The starting design was a 118-residue nanobody (VHH) modelled against an anti-sigma factor antagonist from an Armatimonadota bacterium. No binding was measured; every structure and outcome here is a computed prediction. Residues are numbered sequentially along each chain, not by an antibody scheme.

Target: MNLRVEVDRDMPSPEMVIVRVEGEVDVYTSPRLKQEIVEQLNDGKTRIIVDLNSVEYLDSTALGVLIGGLKRARERGGDLQLICNNARILRIFEITGLTRIFQIHRSREEALAAPR

Starting design: QVQLVQSGGGLVQAGGSLRLSCAASVRIPRILVMGWYRQAPGKQRELVADIFGGDFTDYADSGKGRFTISRDNAKNTVYLQMNRLKPEDTAVYYCHALSSRSRGQLAWGQGTQVTVSS

The predicted pose of the binder on its target:
């Protein structure tokens, strides 16, 4: 398995959760990330923060999962935000223009300090 | 506010083809994600295809290999070419968009019926 997904619910507010992702997110592994995002939304989390700092690879299927998660969160009046300080991964979001729809923080501290 | 106007649905025999169109009220470069969902009778709405970041695409398994999403920036229009249609593809198809100007609210087209007869 080249993907690990960990959930951190120790957050300043009950609607927040950080989903930490490690490894490679591609067509074979992205269903696990999708399932976790859907489960957190169903559990009442409306501000989902996906931590990508340990991700080594994303393909278009992975971007689709993140976009789908954003759509689901926005339908519930919430948001899906990202943590990423990896220049290679950030470049993917820049090239696709997705930096304009995702709020991307460089660290957990930055994400937790940010206003909504 | 992004407004989306759909066209191109209808009735077709199994094995046939249709092309769906979705025209946007703003230029496509300001629309960062566009695509289609569909809702069949008795089922939940599901993704069909997205196009984003120029030419990146994401397809649901149900239409992969048969459906192609594309765009024409000069016309502010996104197309879904559907080939080798099956009765299982019968649904209302909804275009959607995310733009940089909205606070992430989804824009939706009015819906178009696609009916595939056996």
């Amino acid at each position: 398995m080249n993907l690990r997904v960990e959930v951190d619910r120790d957050m300043p507010s009950p609607e927040m959760v950080i989903v930490r992702v490690e490894g490679e997110v591609d067509v074979y592994t992205s269903p696990r990330l999708k399932q976790e995002i859907v489960e957190q939304l169903n559990d009442g989390k409306t501000r989902i923060i996906v931590d990508l700092n340990s991700v080594e690879y994303l393909d278009s299927t992975a971007l689709g999962v993140l976009i789908g998660g954003l759509k689901r969160a926005r339908e519930r009046g919430g948001d899906l935000q990202l943590i990423c300080n990896n220049a290679r991964i950030l470049r993917i979001f820049e090239i696709t223009g997705l930096t304009r729809i995702f709020q991307i923080h460089r660290s957990r501290e930055e994400a937790l300090a940010a206003p909504r | 506010q992004v407004q989306l106007v759909q066209s191109g649905g209808g009735l077709v025999q199994a094995g046939g083809s249709l092309r769906l169109s979705c025209a946007a009220s703003v230029r496509i470069p300001r629309i960062l994600v566009m695509g289609w969902y569909r809702q069949a009778p008795g089922k939940q709405r599901e993704l069909v295809a997205d196009i984003f970041g120029g030419d990146f695409t994401d397809y649901a398994d149900s239409g992969k290999g048969r459906f192609t999403i594309s765009r024409d920036n000069a016309k502010n229009t996104v197309y879904l070419q559907m080939n080798r249609l099956k009765p299982e593809d019968t649904a209302v198809y909804y275009c959607h968009a995310l733009s940089s100007r909205s606070r992430g609210q989804l824009a939706w087209g009015q819906g178009t019926q696609v009916t595939v007869s056996s």

The nanobody sat against a largely helical surface. Its Y37, H96, L98 and L106 packed around target K71, which formed a salt bridge with binder D50. Binder V33 and F52 covered target I67, while F56 lay against target S60 and T96. Binder R45 paired with target E75, and G104 made a backbone hydrogen bond to target R74.

## Variant 1: positions 58 and 99

What swapping D to V at position 58 and S to N at position 99 did to predicted binding was weaken it sharply. Binder D58, in CDR2, had rested against target G64, and S99, in CDR3, had grazed target I101. The variant could not be placed reliably. Branched valine may have fitted poorly against the helix, but either swap could have been responsible.

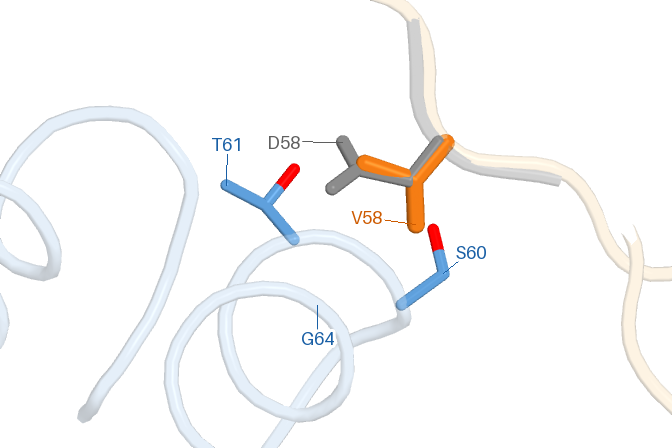
D to V at position 58, overlaid on the earlier pose near target S60, T61 and G64, with the old side chain gray, the new one orange and target residues blue. Each close-up shows one of several predicted models, with close polar atoms joined by dashes; the text follows the consensus of the predictions, so the two can differ.

## Variant 2: positions 56 and 102

With F to D at position 56 and S to G at position 102, the binder was predicted to bind more strongly than the running best, and both swaps were kept. In CDR2, F56 had packed against target S60 and T96, whereas D56 only brushed S60 and T61. In CDR3, S102 had lacked a steady partner, but G102 made a backbone hydrogen bond to target R100, perhaps helped by glycine's flexibility.

The pose also shifted. Binder F52 left target L63 and gained G68, binder V33 reached target K71, and binder D58 met target K34. Binder L32 and Y37 lost their packing on target R100 and K71, respectively.

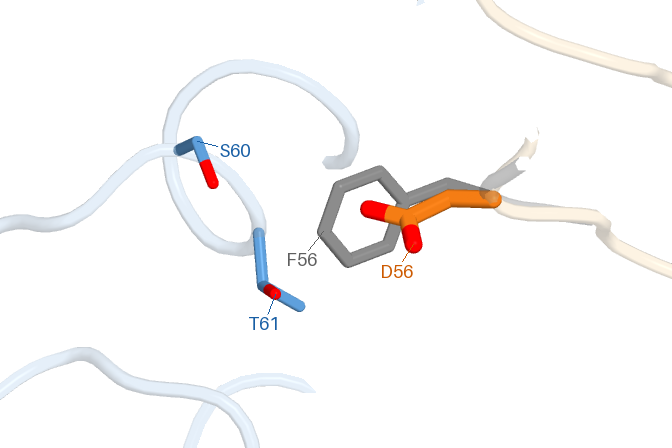
F to D at position 56 near target S60 and T61, with the old binder overlaid on the new pose.

## Variant 3: positions 52, 96, 103 and 106

The combination of F to K at position 52, H to Y at 96, R to L at 103 and L to V at 106 was worth a look, because it severely impaired predicted binding. No dependable pose emerged. Binder F52 had covered target G64, I67 and G68, a nonpolar patch probably ill suited to lysine. The three CDR3 swaps also altered residues that had held target K71, R74 and E75, so the cause remained open.

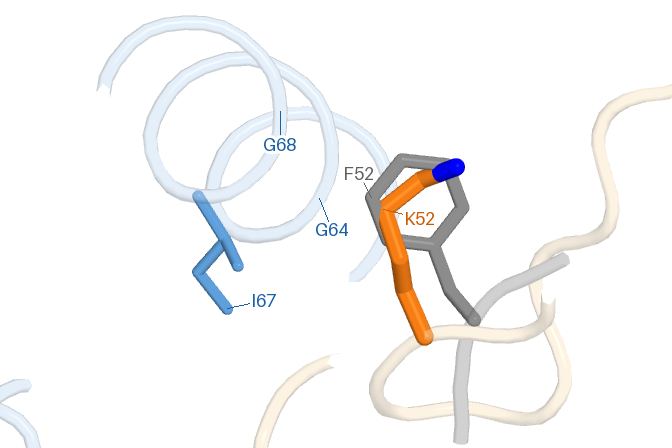
F to K at position 52, with target G64, I67 and G68.

## Variant 4: positions 32 and 98

As far as predicted binding went, L to F at both positions 32 and 98 was highly detrimental. Binder F32, in CDR1, kept its hold on target L98 and I101, and binder F98, in CDR3, stayed on target L70 and K71. Both rings also reached target I67, which binder V33 lost, suggesting crowding. Despite new hydrogen bonds elsewhere, the salt bridge from binder R45 to target E75 disappeared.

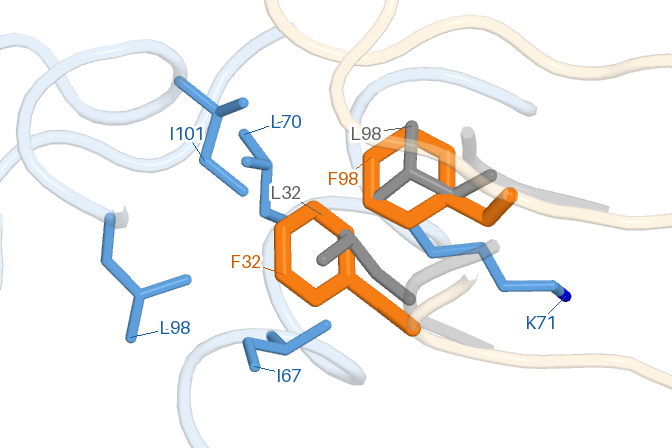
L to F at positions 32 and 98, with target I67, L70, K71, L98 and I101.

## Variant 5: positions 50 and 58

Swapping D to T at both positions 50 and 58 greatly weakened predicted binding. These CDR2 aspartates had formed salt bridges, D50 with target K71 and D58 with target K34 and R72. Neutral threonine cannot balance those positive charges, which plausibly explained why the variant found no convincing pose.

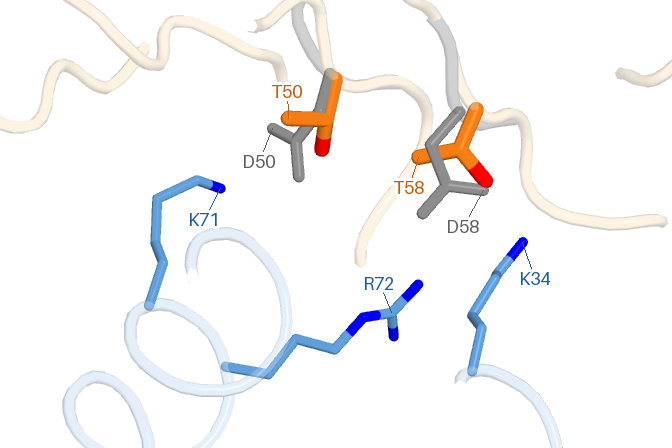
D to T at positions 50 and 58, overlaid on the earlier pose near target K34, K71 and R72.

## Variant 6: positions 102 and 104

Given G to V at position 102 and G to A at position 104, the binder was expected to bind far more weakly than the running best. Binder V102 lost the backbone hydrogen bond to target R100. Binder A104 kept its own to target R74 and added packing on target I101. Replacing the glycines may have restricted the shapes CDR3 could adopt.

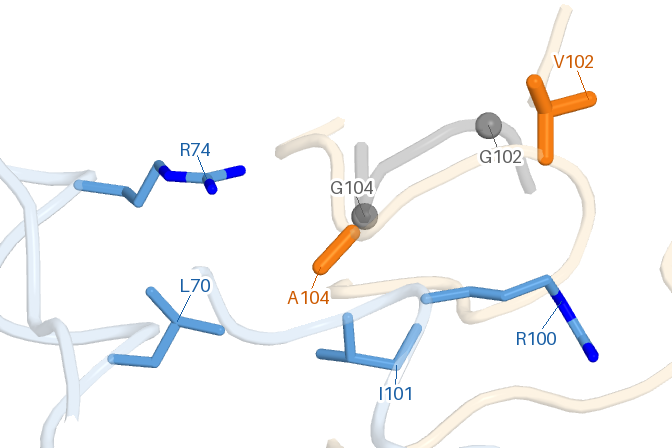
G to V at position 102 and G to A at 104, with target L70, R74, R100 and I101.

## Variant 7: positions 103 and 106

R to F at position 103 with L to K at position 106 merited a look, because the pair badly impaired modelled binding. Binder R103 had made a backbone hydrogen bond to target R74, and L106 had packed against target K71, R74 and E75. The new pose was uncertain. Lysine at 106 would bring positive charge beside two basic target residues, a possible source of repulsion.

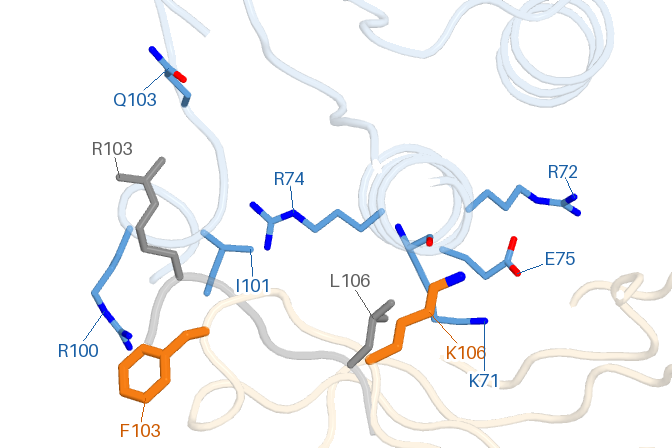
R to F at position 103 and L to K at 106, overlaid on the earlier pose near target K71, R74, E75 and R100.

## Variant 8: positions 32, 50, 59 and 97

For predicted binding, L to N at position 32, D to S at 50, Y to F at 59 and A to L at 97 were together very harmful, leaving no reliable pose. Binder Y59 and A97 had hardly touched the target. Likelier causes were putting polar asparagine where leucine had met target L98 and I101, and removing the charge that had paired with target K71.

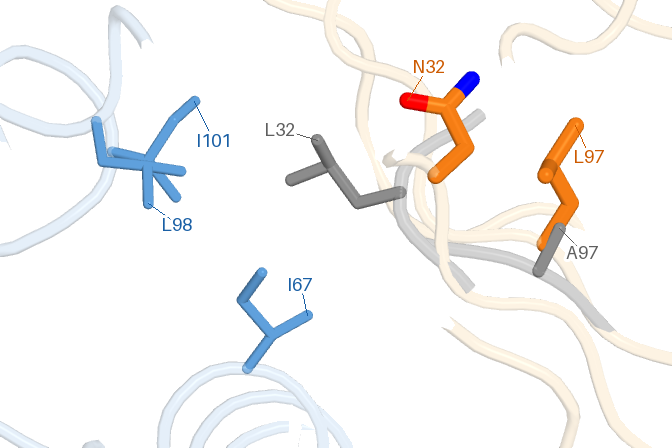
L to N at position 32 and A to L at 97, overlaid on the earlier pose near target I67, L98 and I101.

## Variant 9: positions 97 and 103

What A to D at position 97 and R to W at position 103 did to computed binding was weaken it drastically. Binder A97 had only skimmed target K71, and R103 had held target R74 through a backbone hydrogen bond. With no trustworthy pose, the contacts offered little explanation, though added charge or bulk might have distorted CDR3.

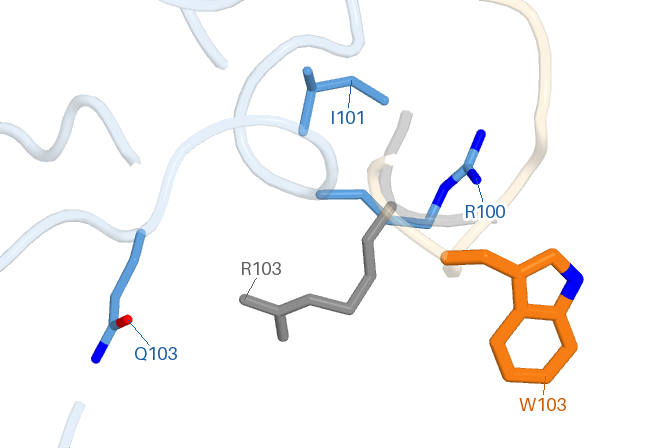
R to W at position 103, overlaid on the earlier pose near target R100, I101 and Q103.

## Variant 10: positions 50 and 58

With D to E at both positions 50 and 58, the binder was predicted to bind more weakly than the running best. Binder E50 bridged to target K71 and now R72, while E58 kept target K34 but lost R72. At target E75, binder Y37 gained a hydrogen bond and R45 lost its salt bridge. The charges were unchanged, so side-chain length apparently mattered too.

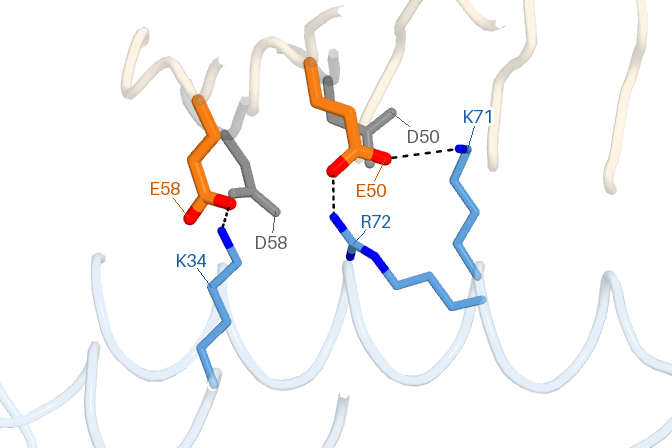
D to E at positions 50 and 58, with target K34, K71 and R72.

## Variant 11: positions 28, 32, 101 and 103

The set of I to F at position 28, L to F at 32, R to S at 101 and R to N at 103 was worth a look, because it improved predicted binding. It became the running best. Binder F32 extended leucine's packing on target L98 and I101 to I67 and G97. That was a plausible source of the gain, though it was not isolated, and it suggested that the ring fitted when binder position 98 remained leucine.

Binder F28 and S101 had no steady contacts, and N103 gave up the backbone hydrogen bond to target R74. Binder Y37 gained a hydrogen bond to target K71 as H96 lost one, and binder G102 lost its bond to target R100.

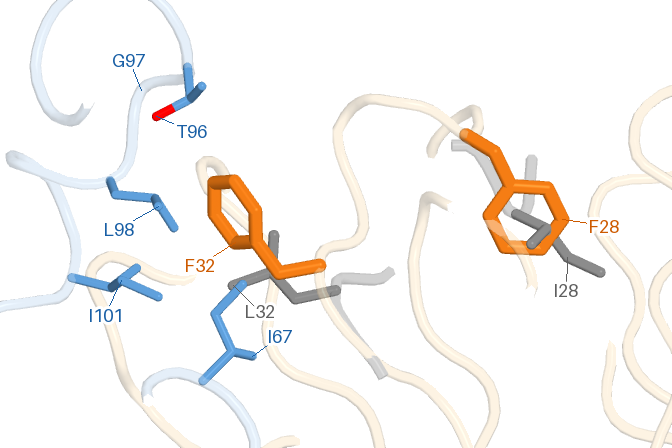
L to F at position 32 and I to F at 28, with target I67, T96, G97, L98 and I101.

## Variant 12: positions 55 and 103

As far as modelled binding went, D to G at position 55 with N to R at position 103 was beneficial, and both were carried forward. Binder position 55, in CDR2, had no steady contact before or after. The restored R103 lightly touched target R74 and R100, where asparagine had grazed only R100. Such faint contacts did not explain the gain.

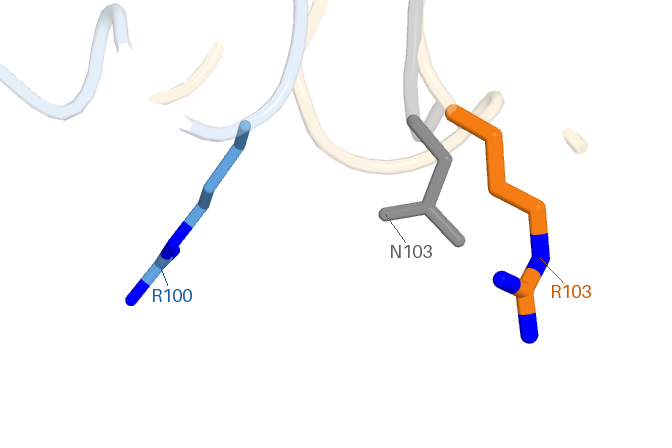
N to R at position 103, beside target R100.

## Variant 13: positions 52 and 56

Swapping F to I at position 52 and D to Q at position 56 cut predicted binding steeply. Binder F52 had spanned target G64, I67 and G68, but isoleucine reached only G64, and Q56 merely brushed target S60, T61 and G64. Binder R45 also loosened its grip on target E75. Glycines leave a helix surface exposed, which a flat ring probably covered better than a branched chain.

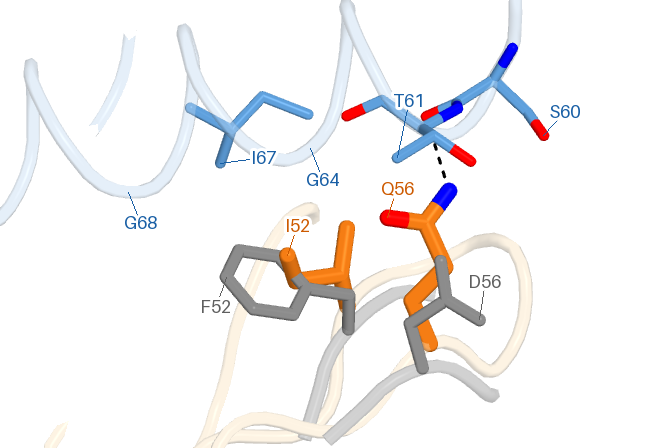
F to I at position 52 and D to Q at 56, with target S60, T61, G64, I67 and G68.

## Variant 14: positions 98 and 105

Carrying L to F at position 98 and Q to E at position 105, the binder was expected to bind more weakly than the running best. Binder F98 traded target I101 for I67, while binder V33 lost I67 and F32 lost target G97, again suggesting crowding. Binder E105 lost glutamine's slight contact with target R74 and formed no salt bridge.

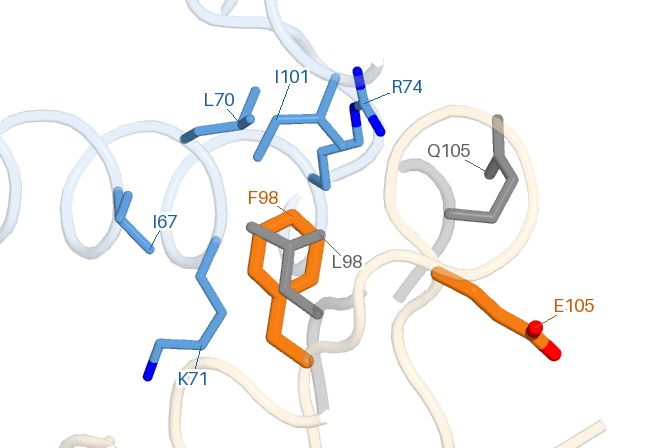
L to F at position 98 and Q to E at 105, with target I67, L70, K71, R74 and I101.

## Variant 15: positions 28 and 98

F to I at position 28 with L to F at position 98 deserved a look, because it strongly impaired predicted binding. Neither residue at binder position 28 contacted the target steadily. Binder F98 again reached target I67, and V33 and F32 suffered the same losses. The repetition pointed to the ring at 98, though the contacts did not explain the larger drop.

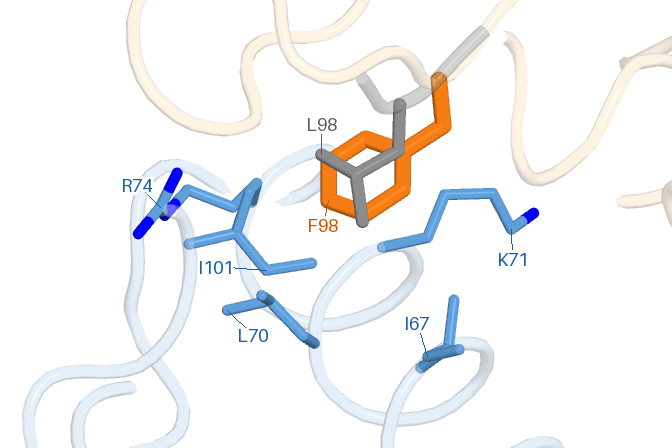
L to F at position 98, with target I67, L70, K71, R74 and I101.

## Variant 16: positions 32, 33, 52 and 103

For computed binding, F to I at position 32, V to A at 33, F to L at 52 and R to K at 103 were together highly detrimental. Binder I32 lost target G97, A33 lost target I67, and L52 kept only target G64. Binder K103 made a backbone hydrogen bond to target R74, but binder Y37 lost its bond to target K71. The smaller side chains probably left the nonpolar patch underfilled.

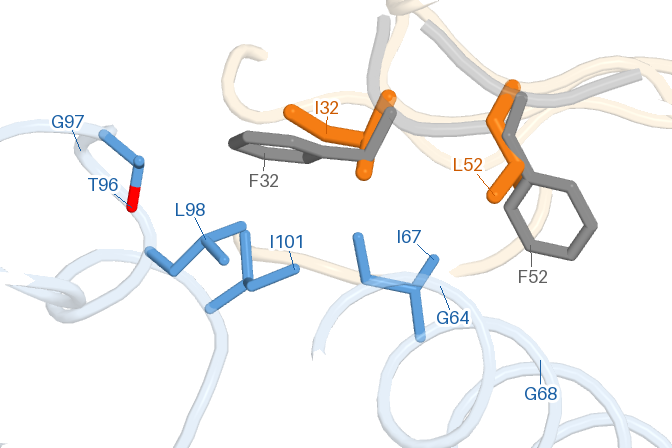
F to I at position 32 and F to L at 52, with target G64, I67, G68, G97, L98 and I101.

## The final design

Variant 12 was the best overall, with a confidently modelled interface and far better predicted binding than the start. It carried I to F at position 28, L to F at 32, D to G at 55, F to D at 56, R to S at 101 and S to G at 102.

Final design: QVQLVQSGGGLVQAGGSLRLSCAASVRFPRIFVMGWYRQAPGKQRELVADIFGGGDTDYADSGKGRFTISRDNAKNTVYLQMNRLKPEDTAVYYCHALSSSGRGQLAWGQGTQVTVSS

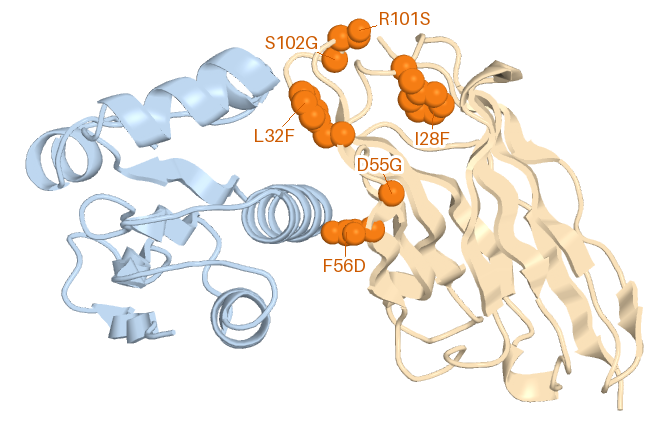
The final complex, with the target pale blue, the binder pale orange and side chains that differ from the start as orange spheres.

Although no swap was tested alone, the predictions favored a closely fitted nonpolar cover over target G64, I67, G68, L70, L98 and I101: phenylalanine at binder positions 32 and 52, valine at 33 and leucine at 98. Beside it, they favored short acidic side chains, with binder D50 facing target K71 and D58 facing target K34 and R72. Binder Y37, H96 and L106 completed the enclosure of target K71, framework R45 and W108 held target E75, and CDR3 glycines were preferred at 102 and 104, the latter bonding to target R74.

The predictions argued against neutralizing or lengthening those aspartates, losing the ring at binder position 52, adding one at 98, placing large nonpolar residues at 103, or putting valine or lysine at 106.